Helical recognition of a MoaF-like domain

The target is a MoaF-like domain-containing protein from Pseudomonadota, and the sequence used may be just one domain of it. Its site combines largely nonpolar strands with a short helix and loops bearing several acidic side chains. The binder is a 66-residue miniprotein that lays two helices across this surface. No structure or effect here is a laboratory measurement; all come from computational prediction.

Target sequence: MTDTAFPATGHVFKADYGDPVFRVAFDADGKTLRWAPFAAEDFEAAATTETYKATYIRPGVFMVTWQEADGVTVAHVEDFENDTVHAAITLPDHKFLTLTGSWTRLD

Starting binder, which serves as the first lead: SIADLTAAQRSAHVQAMQHLLGKYQRRAERARRERLAGPTDRIRRIEKESRQLVGHFQRRLAEYAQ

Backbone model:
């Protein structure tokens, strides 16, 4: 049976682009995540909560999307098989960025 | 490493960090204003951590300017 459940629910991941590096905590509810720069010494103080959608693409690969309060739009391809993340990010001023990094579970 | 990035990759990393720098500058300033109006321990922690991250991104951006 193909497992289509999102693997990151309830777990904490590191998105390592070299610069920046993030800690991403997926809440157990399957609906929200909290993120902060990995350099944060106090995660709770630095964190921002987002409501996300995870879309099954194929075994081990999900597209994860959200929009931040300031208008930032994020689309991730999270590859749990190969431990990679690809981010497409639109900033509030409409600049468009792509980043590729490692995606590893911390807990 | 930074040296291995293409010009387009460097631009994406720099813009991501500039955005985060701005985000935590504004977060620190909002927390400072709230602390002056009626501080709590949580608001002090937010200001402290936000200023720490501003410093972090300033240092990382300086590495890309070389």
């Amino acid at each position: 049976m193909t497992d289509t459940a999102f693997p990151a629910t309830g777990h904490v991941f590191k998105a390592d682009y070299g610069d920046p590096v993030f800690r991403v905590a997926f809440d157990a509810d399957g609906k929200t995540l909290r993120w902060a720069p990995f350099a944060a010494e106090d995660f709770e103080a630095a964190a921002t909560t987002e409501t996300y959608k995870a879309t099954y693409i194929r075994p081990g690969v999900f597209m994860v999307t959200w929009q931040e309060a300031d208008g930032v739009t994020v689309a991730h391809v999270e590859d749990f098989e190969n431990d990679t993340v690809h981010a497409a990010i639109t900033l509030p001023d409409h600049k468009f960025l792509t980043l590729t990094g490692s995606w590893t579970r911390l807990d | 490493s930074i040296a291995d990035l293409t010009a387009a990759q460097r631009s994406a990393h720099v813009q991501a960090m500039q955005h985060l720098l701005g985000k935590y500058q504004r977060r620190a300033e909002r927390a400072r204003r709230e602390r002056l109006a009626g501080p709590t321990d949580r608001i002090r922690r937010i200001e402290k951590e936000s200023r720490q991250l501003v410093g972090h991104f300033q240092r990382r951006l300086a590495e890309y300017a070389q």

The first trial changes binder Glu49 to Lys, and predicted affinity holds steady. In the second helix, the glutamate lies close to the like charge of target Glu41 but hydrogen bonds to the backbone of Glu41 and Asp42. Lysine trades those bonds for a salt bridge with Glu41, perhaps an even exchange. Glu49 stays.

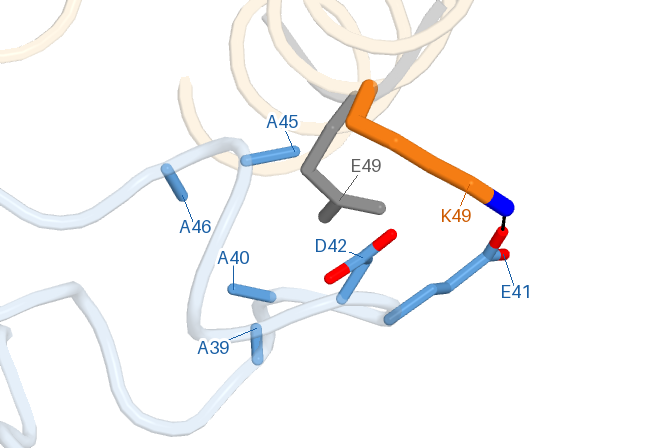
Binder Glu49 to Lys beside target Glu41 and Asp42, with the old side chain gray, the new one orange and target residues blue. Dashes in these pictures mark polar contacts in a single prediction; the text goes by what most predictions agree on, which may be fewer bonds.

Replacing binder Tyr24 with Phe and Phe57 with Trp is predicted to weaken binding. In the first helix, Phe24 still touches target Pro37 and Ala46 but lacks the hydroxyl that bonds to the Ala46 backbone. In the second, Trp57 keeps target Pro37 and also reaches Pro20. Binder Arg27 loses several contacts. Either replacement could be responsible, and both are dropped.

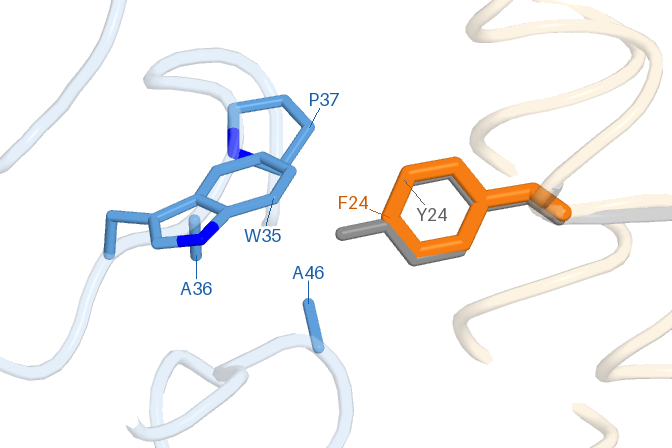
Binder Tyr24 to Phe near target Pro37 and Ala46.

With binder Ala12 to Thr and Tyr24 to Leu, computed binding is about the same. Threonine rests against target Leu97 and Leu99, which alanine only grazes, while leucine gives up the tyrosine's contacts. The effects may cancel, or both may be small. Neither is kept.

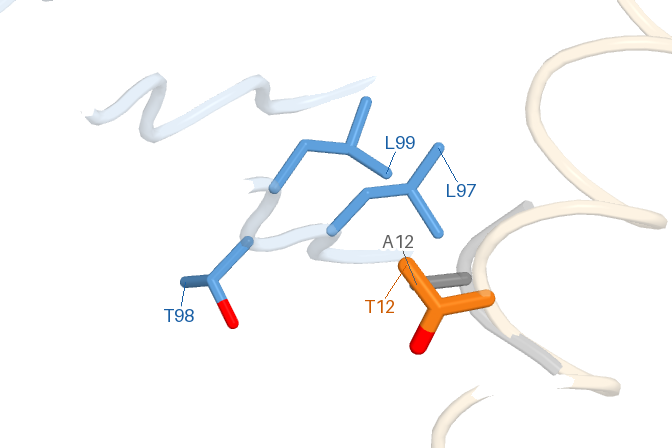
Binder Ala12 to Thr beside target Leu97, Thr98 and Leu99.

Binder Glu49 to Leu, together with Leu53 to Arg, gives a predicted loss. Leu49 cannot make the glutamate's backbone hydrogen bonds. Arg53 brings a charge to the nonpolar patch of target Pro37, Ala39 and Ala40, and no longer touches Ala39. Both are plausible costs, and the pair is discarded.

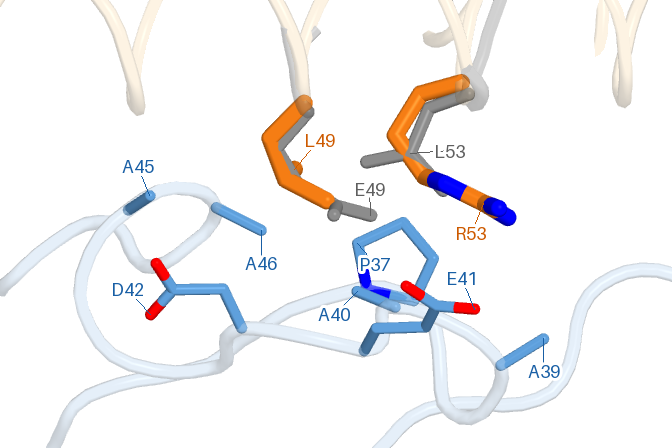
Binder Glu49 to Leu and Leu53 to Arg along target Pro37, Ala39, Ala40, Glu41 and Asp42.

When binder Met17 changes to Leu, predicted affinity rises. Both side chains lie against target Asp19 from the first helix, so the direct contact explains little. Nearby, binder His13 gains a hydrogen bond to the backbone of target Tyr17, and binder Lys23 exchanges salt bridges with target Glu68 and Asp70 for a bond to Thr48. The less flexible leucine may seat the helix better. This design becomes the current lead.

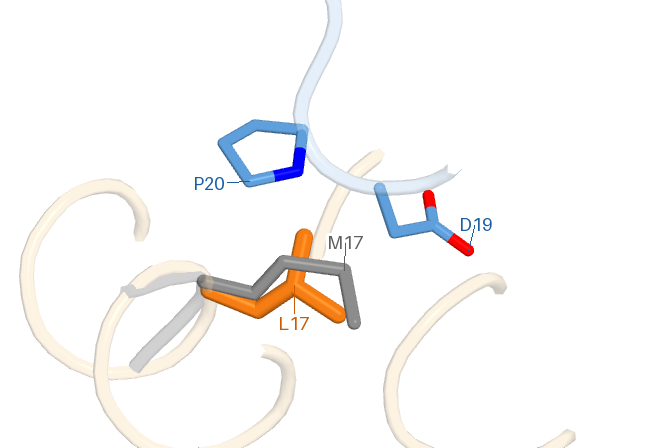
Binder Met17 to Leu beside target Asp19 and Pro20.

The next trial combines binder His13 to Arg with Gln15 to Leu, and computed binding goes up. Arginine keeps the bond to the target Tyr17 backbone, loses one to the Asp19 backbone and lies along Gly18 and Asp19, where a positive charge should be welcome. Leucine offers target Leu97 a more hydrophobic partner than glutamine does. Their shares cannot be separated, and both enter the current lead.

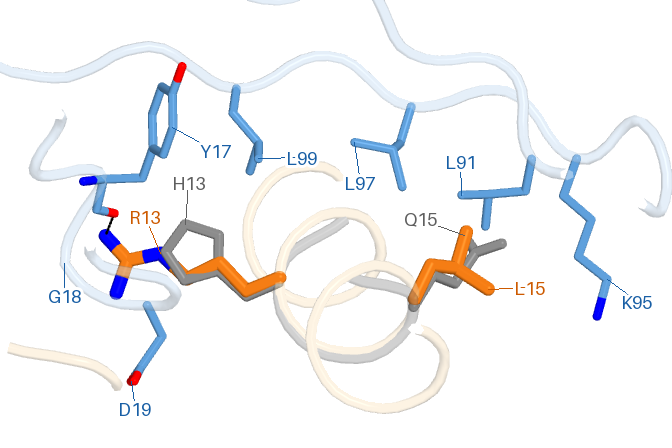
Binder His13 to Arg and Gln15 to Leu near target Tyr17, Gly18, Asp19 and Leu97.

Binder His19 to Trp leaves predicted affinity essentially unchanged. Histidine sits against target Val72, Leu91 and Pro92, and the larger ring keeps the first two while swapping Pro92 for Trp35. Extra bulk appears to shift the contact without improving it, so His19 remains.

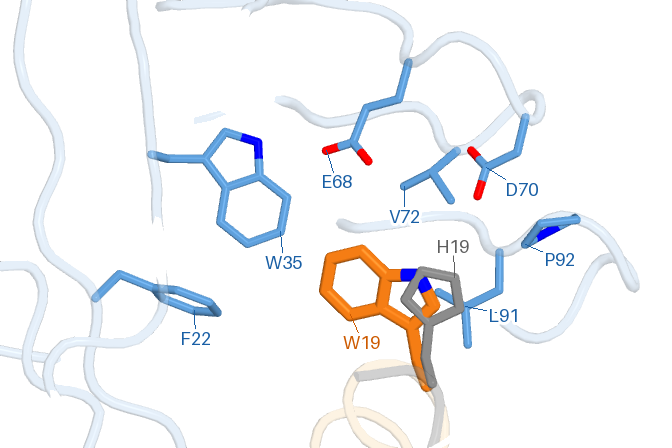
Binder His19 to Trp among target Trp35, Val72, Leu91 and Pro92.

Changing binder Phe57 to Ser makes computed binding go down. The phenyl ring covers target Pro37, whereas serine makes no lasting contact. Aromatic rings pair well with proline, and losing this pairing probably accounts for the result. Phe57 is retained.

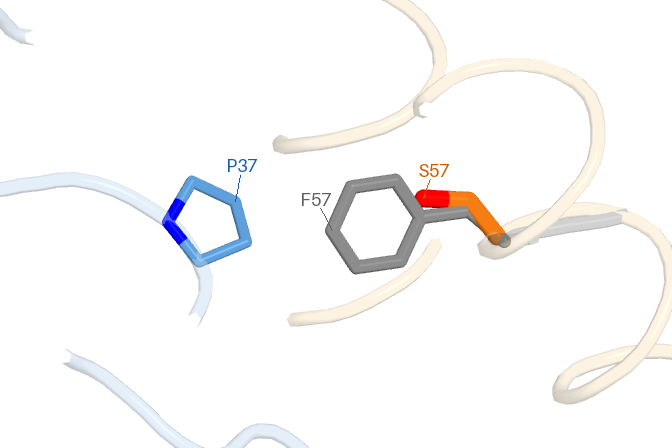
Binder Phe57 to Ser opposite target Pro37.

Binder Gln9 to Glu and Arg13 to His together are predicted to weaken binding. Neither side chain at position 9 holds a target contact. His13 touches target Tyr17 and Leu99 and bonds to the Asp19 backbone, giving up the arginine's bond to the Tyr17 backbone. Both replacements make the binder more negative near an acidic loop, which may be the cost. The current lead stands.

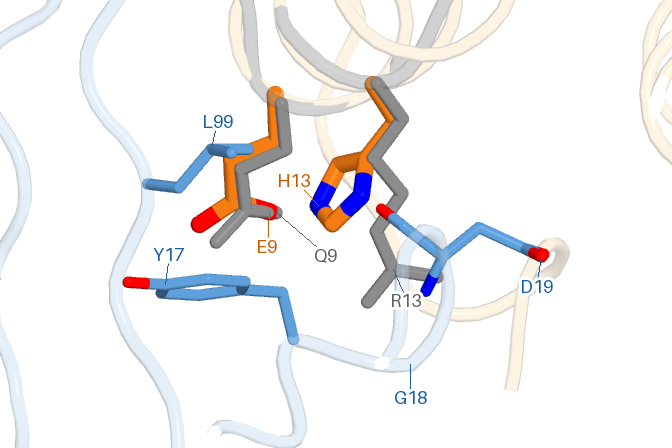
Binder Arg13 to His and Gln9 to Glu, with target Tyr17, Gly18, Asp19 and Leu99.

Predicted affinity falls when binder Ala12 is replaced by Gly. Both only brush target Leu97, Thr98 and Leu99, so the contacts do not explain it. Glycine's flexibility may loosen this part of the first helix. Alanine is kept.

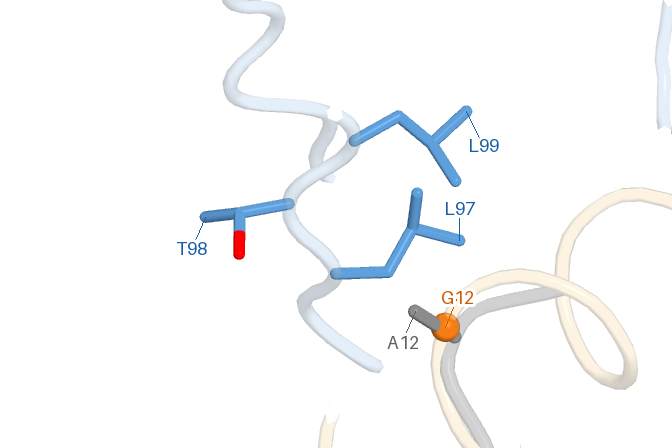
Binder Ala12 to Gly near target Leu97, Thr98 and Leu99.

Binder Leu17 to Glu produces a large predicted loss. The glutamate still touches target Asp19 and adds Pro20, but it sets one carboxylate beside another. Repulsion is the likely cause, since uncharged methionine and leucine both fare better here. Leu17 stays.

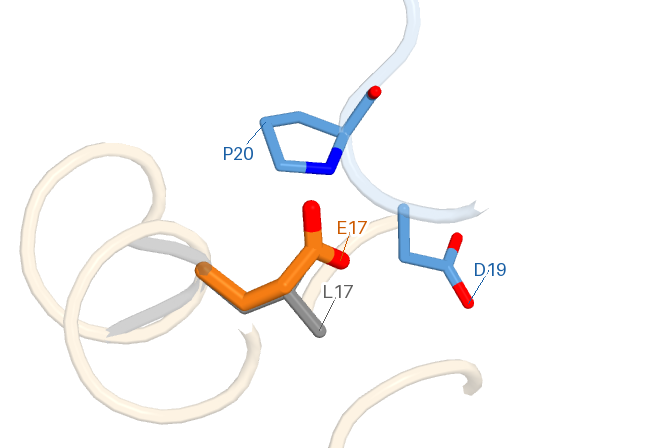
Binder Leu17 to Glu next to target Asp19 and Pro20.

With binder Arg13 to Gln and Tyr64 to Arg, computed binding goes down. Gln13 bonds to the backbone of target Tyr17 and Asp19 but carries no charge. At the end of the second helix, Arg64 forms a salt bridge with Asp19 in place of the tyrosine's hydrogen bond and packing. That bridge evidently does not make up for what is lost, and neither replacement is adopted.

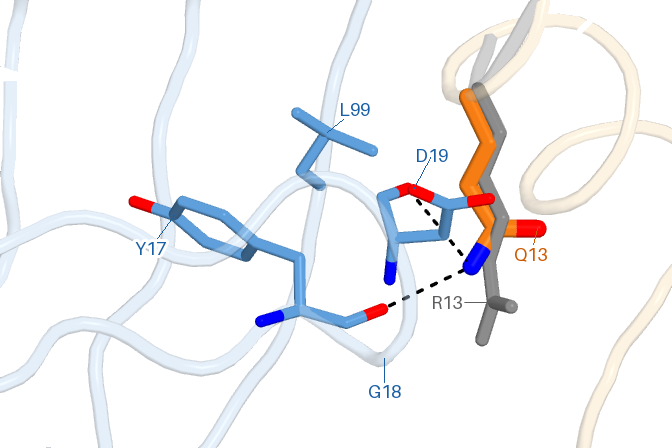
Binder Arg13 to Gln beside target Tyr17, Gly18 and Asp19.

Binder Ala37 to Lys brings a large predicted gain. The position lies at the far end of the first helix, and neither side chain has a steady target contact, so the interface offers no explanation. Lysine might stabilize the helix end or add long-range attraction to the acidic target. It joins the current lead.

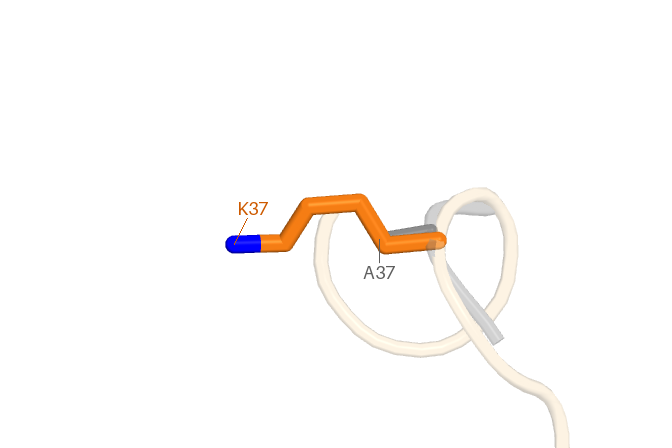
Binder Ala37 to Lys, with no target residue close enough to be drawn.

Binder Ala16 to Gly has little effect on predicted affinity. The methyl group's contact with target Pro20 disappears, and glycine merely skims Leu97. That contact seems dispensable, and glycine is tolerated better here than at position 12. The current lead keeps Ala16.

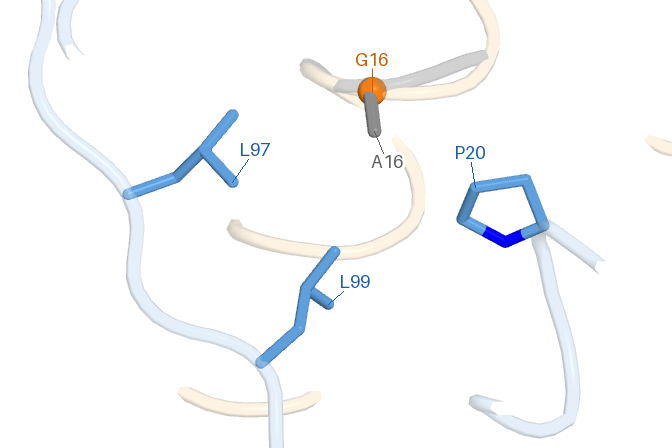
Binder Ala16 to Gly near target Pro20 and Leu97.

On changing binder Leu20 to Val, predicted affinity falls sharply. From the middle of the first helix, leucine reaches target Pro20, Phe22 and Trp35, while the shorter valine touches only Phe22. Valine probably leaves this hydrophobic hollow underfilled, and it also suits a helix less well. Leu20 is retained.

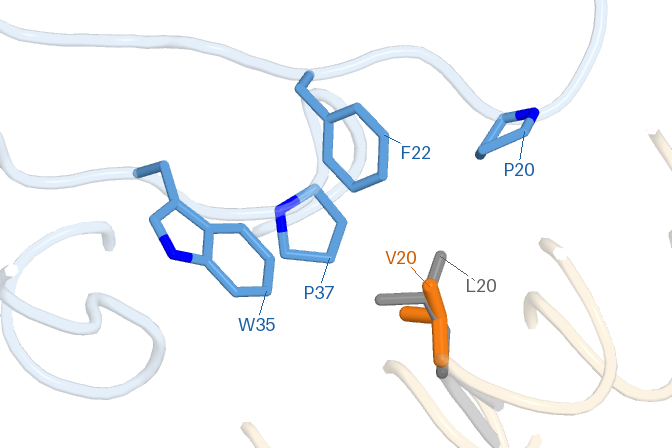
Binder Leu20 to Val facing target Pro20, Phe22 and Trp35.

Binder His56 to Phe is neutral for computed binding. Either ring rests on target Ala39 from the second helix, suggesting that this small contact does not depend on ring polarity. Histidine remains.

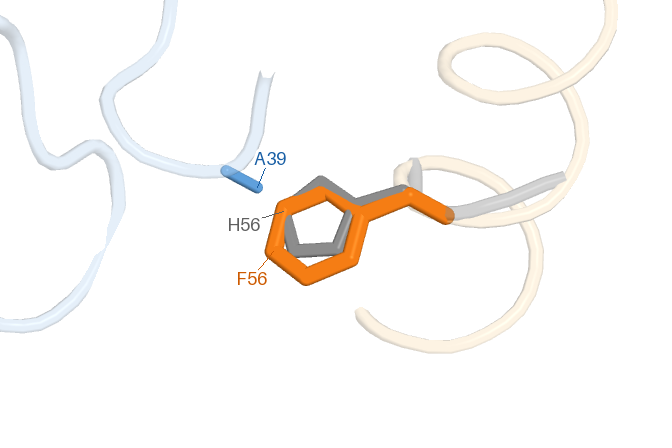
Binder His56 to Phe against target Ala39.

After binder Arg27 is replaced by Ala, predicted affinity is much as before. Arginine lies on target Ala46 and bonds to the backbone of Ala45 and Ala47, and alanine does none of this. Such bonds may be worth little more than those water would supply. The replacement is not kept.

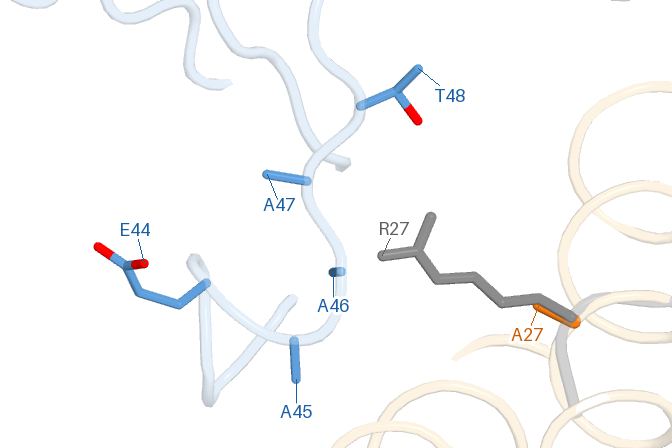
Binder Arg27 to Ala near target Ala45, Ala46 and Ala47.

Binder Tyr24 to Ser leaves computed binding about level. Serine loses the packing on target Pro37 and Ala46 and the bond to the Ala46 backbone, though binder Arg27 picks up a bond there. The tyrosine appears dispensable, which casts suspicion on Trp57 in the earlier pairing with Phe24, without proving it. Tyr24 stays.

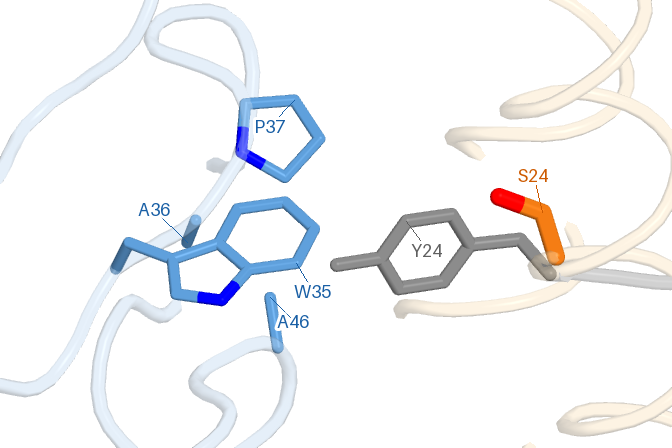
Binder Tyr24 to Ser near target Pro37 and Ala46.

The best design carries Met17 to Leu, His13 to Arg, Gln15 to Leu and Ala37 to Lys. Its predicted binding is far stronger than that of the starting binder, and its interface is modelled with confidence.

Final binder: SIADLTAAQRSARVLALQHLLGKYQRRAERARRERLKGPTDRIRRIEKESRQLVGHFQRRLAEYAQ

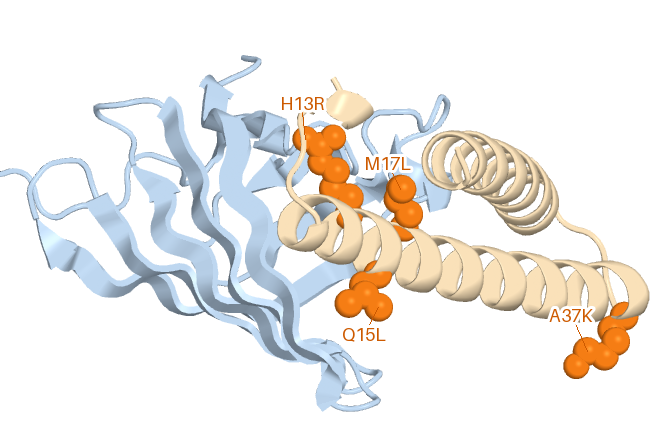
The final complex, with the target pale blue, the binder pale orange and side chains that differ from the start as orange spheres.

The predictions favor a binder anchored by Leu20 against target Pro20, Phe22 and Trp35, and by Phe57 over target Pro37. Beside target Asp19 they favor an uncharged leucine at binder position 17. Binder Arg13 along that loop and Leu15 on target Leu97 are favored as a pair, and Lys37 is favored for reasons the contacts do not reveal. Binder positions 16, 19, 24, 27, 49 and 56 each accept at least one substitute, despite touching the target. The replacements to avoid are those that shrink either anchor, put an acid at position 17 or introduce glycine at position 12.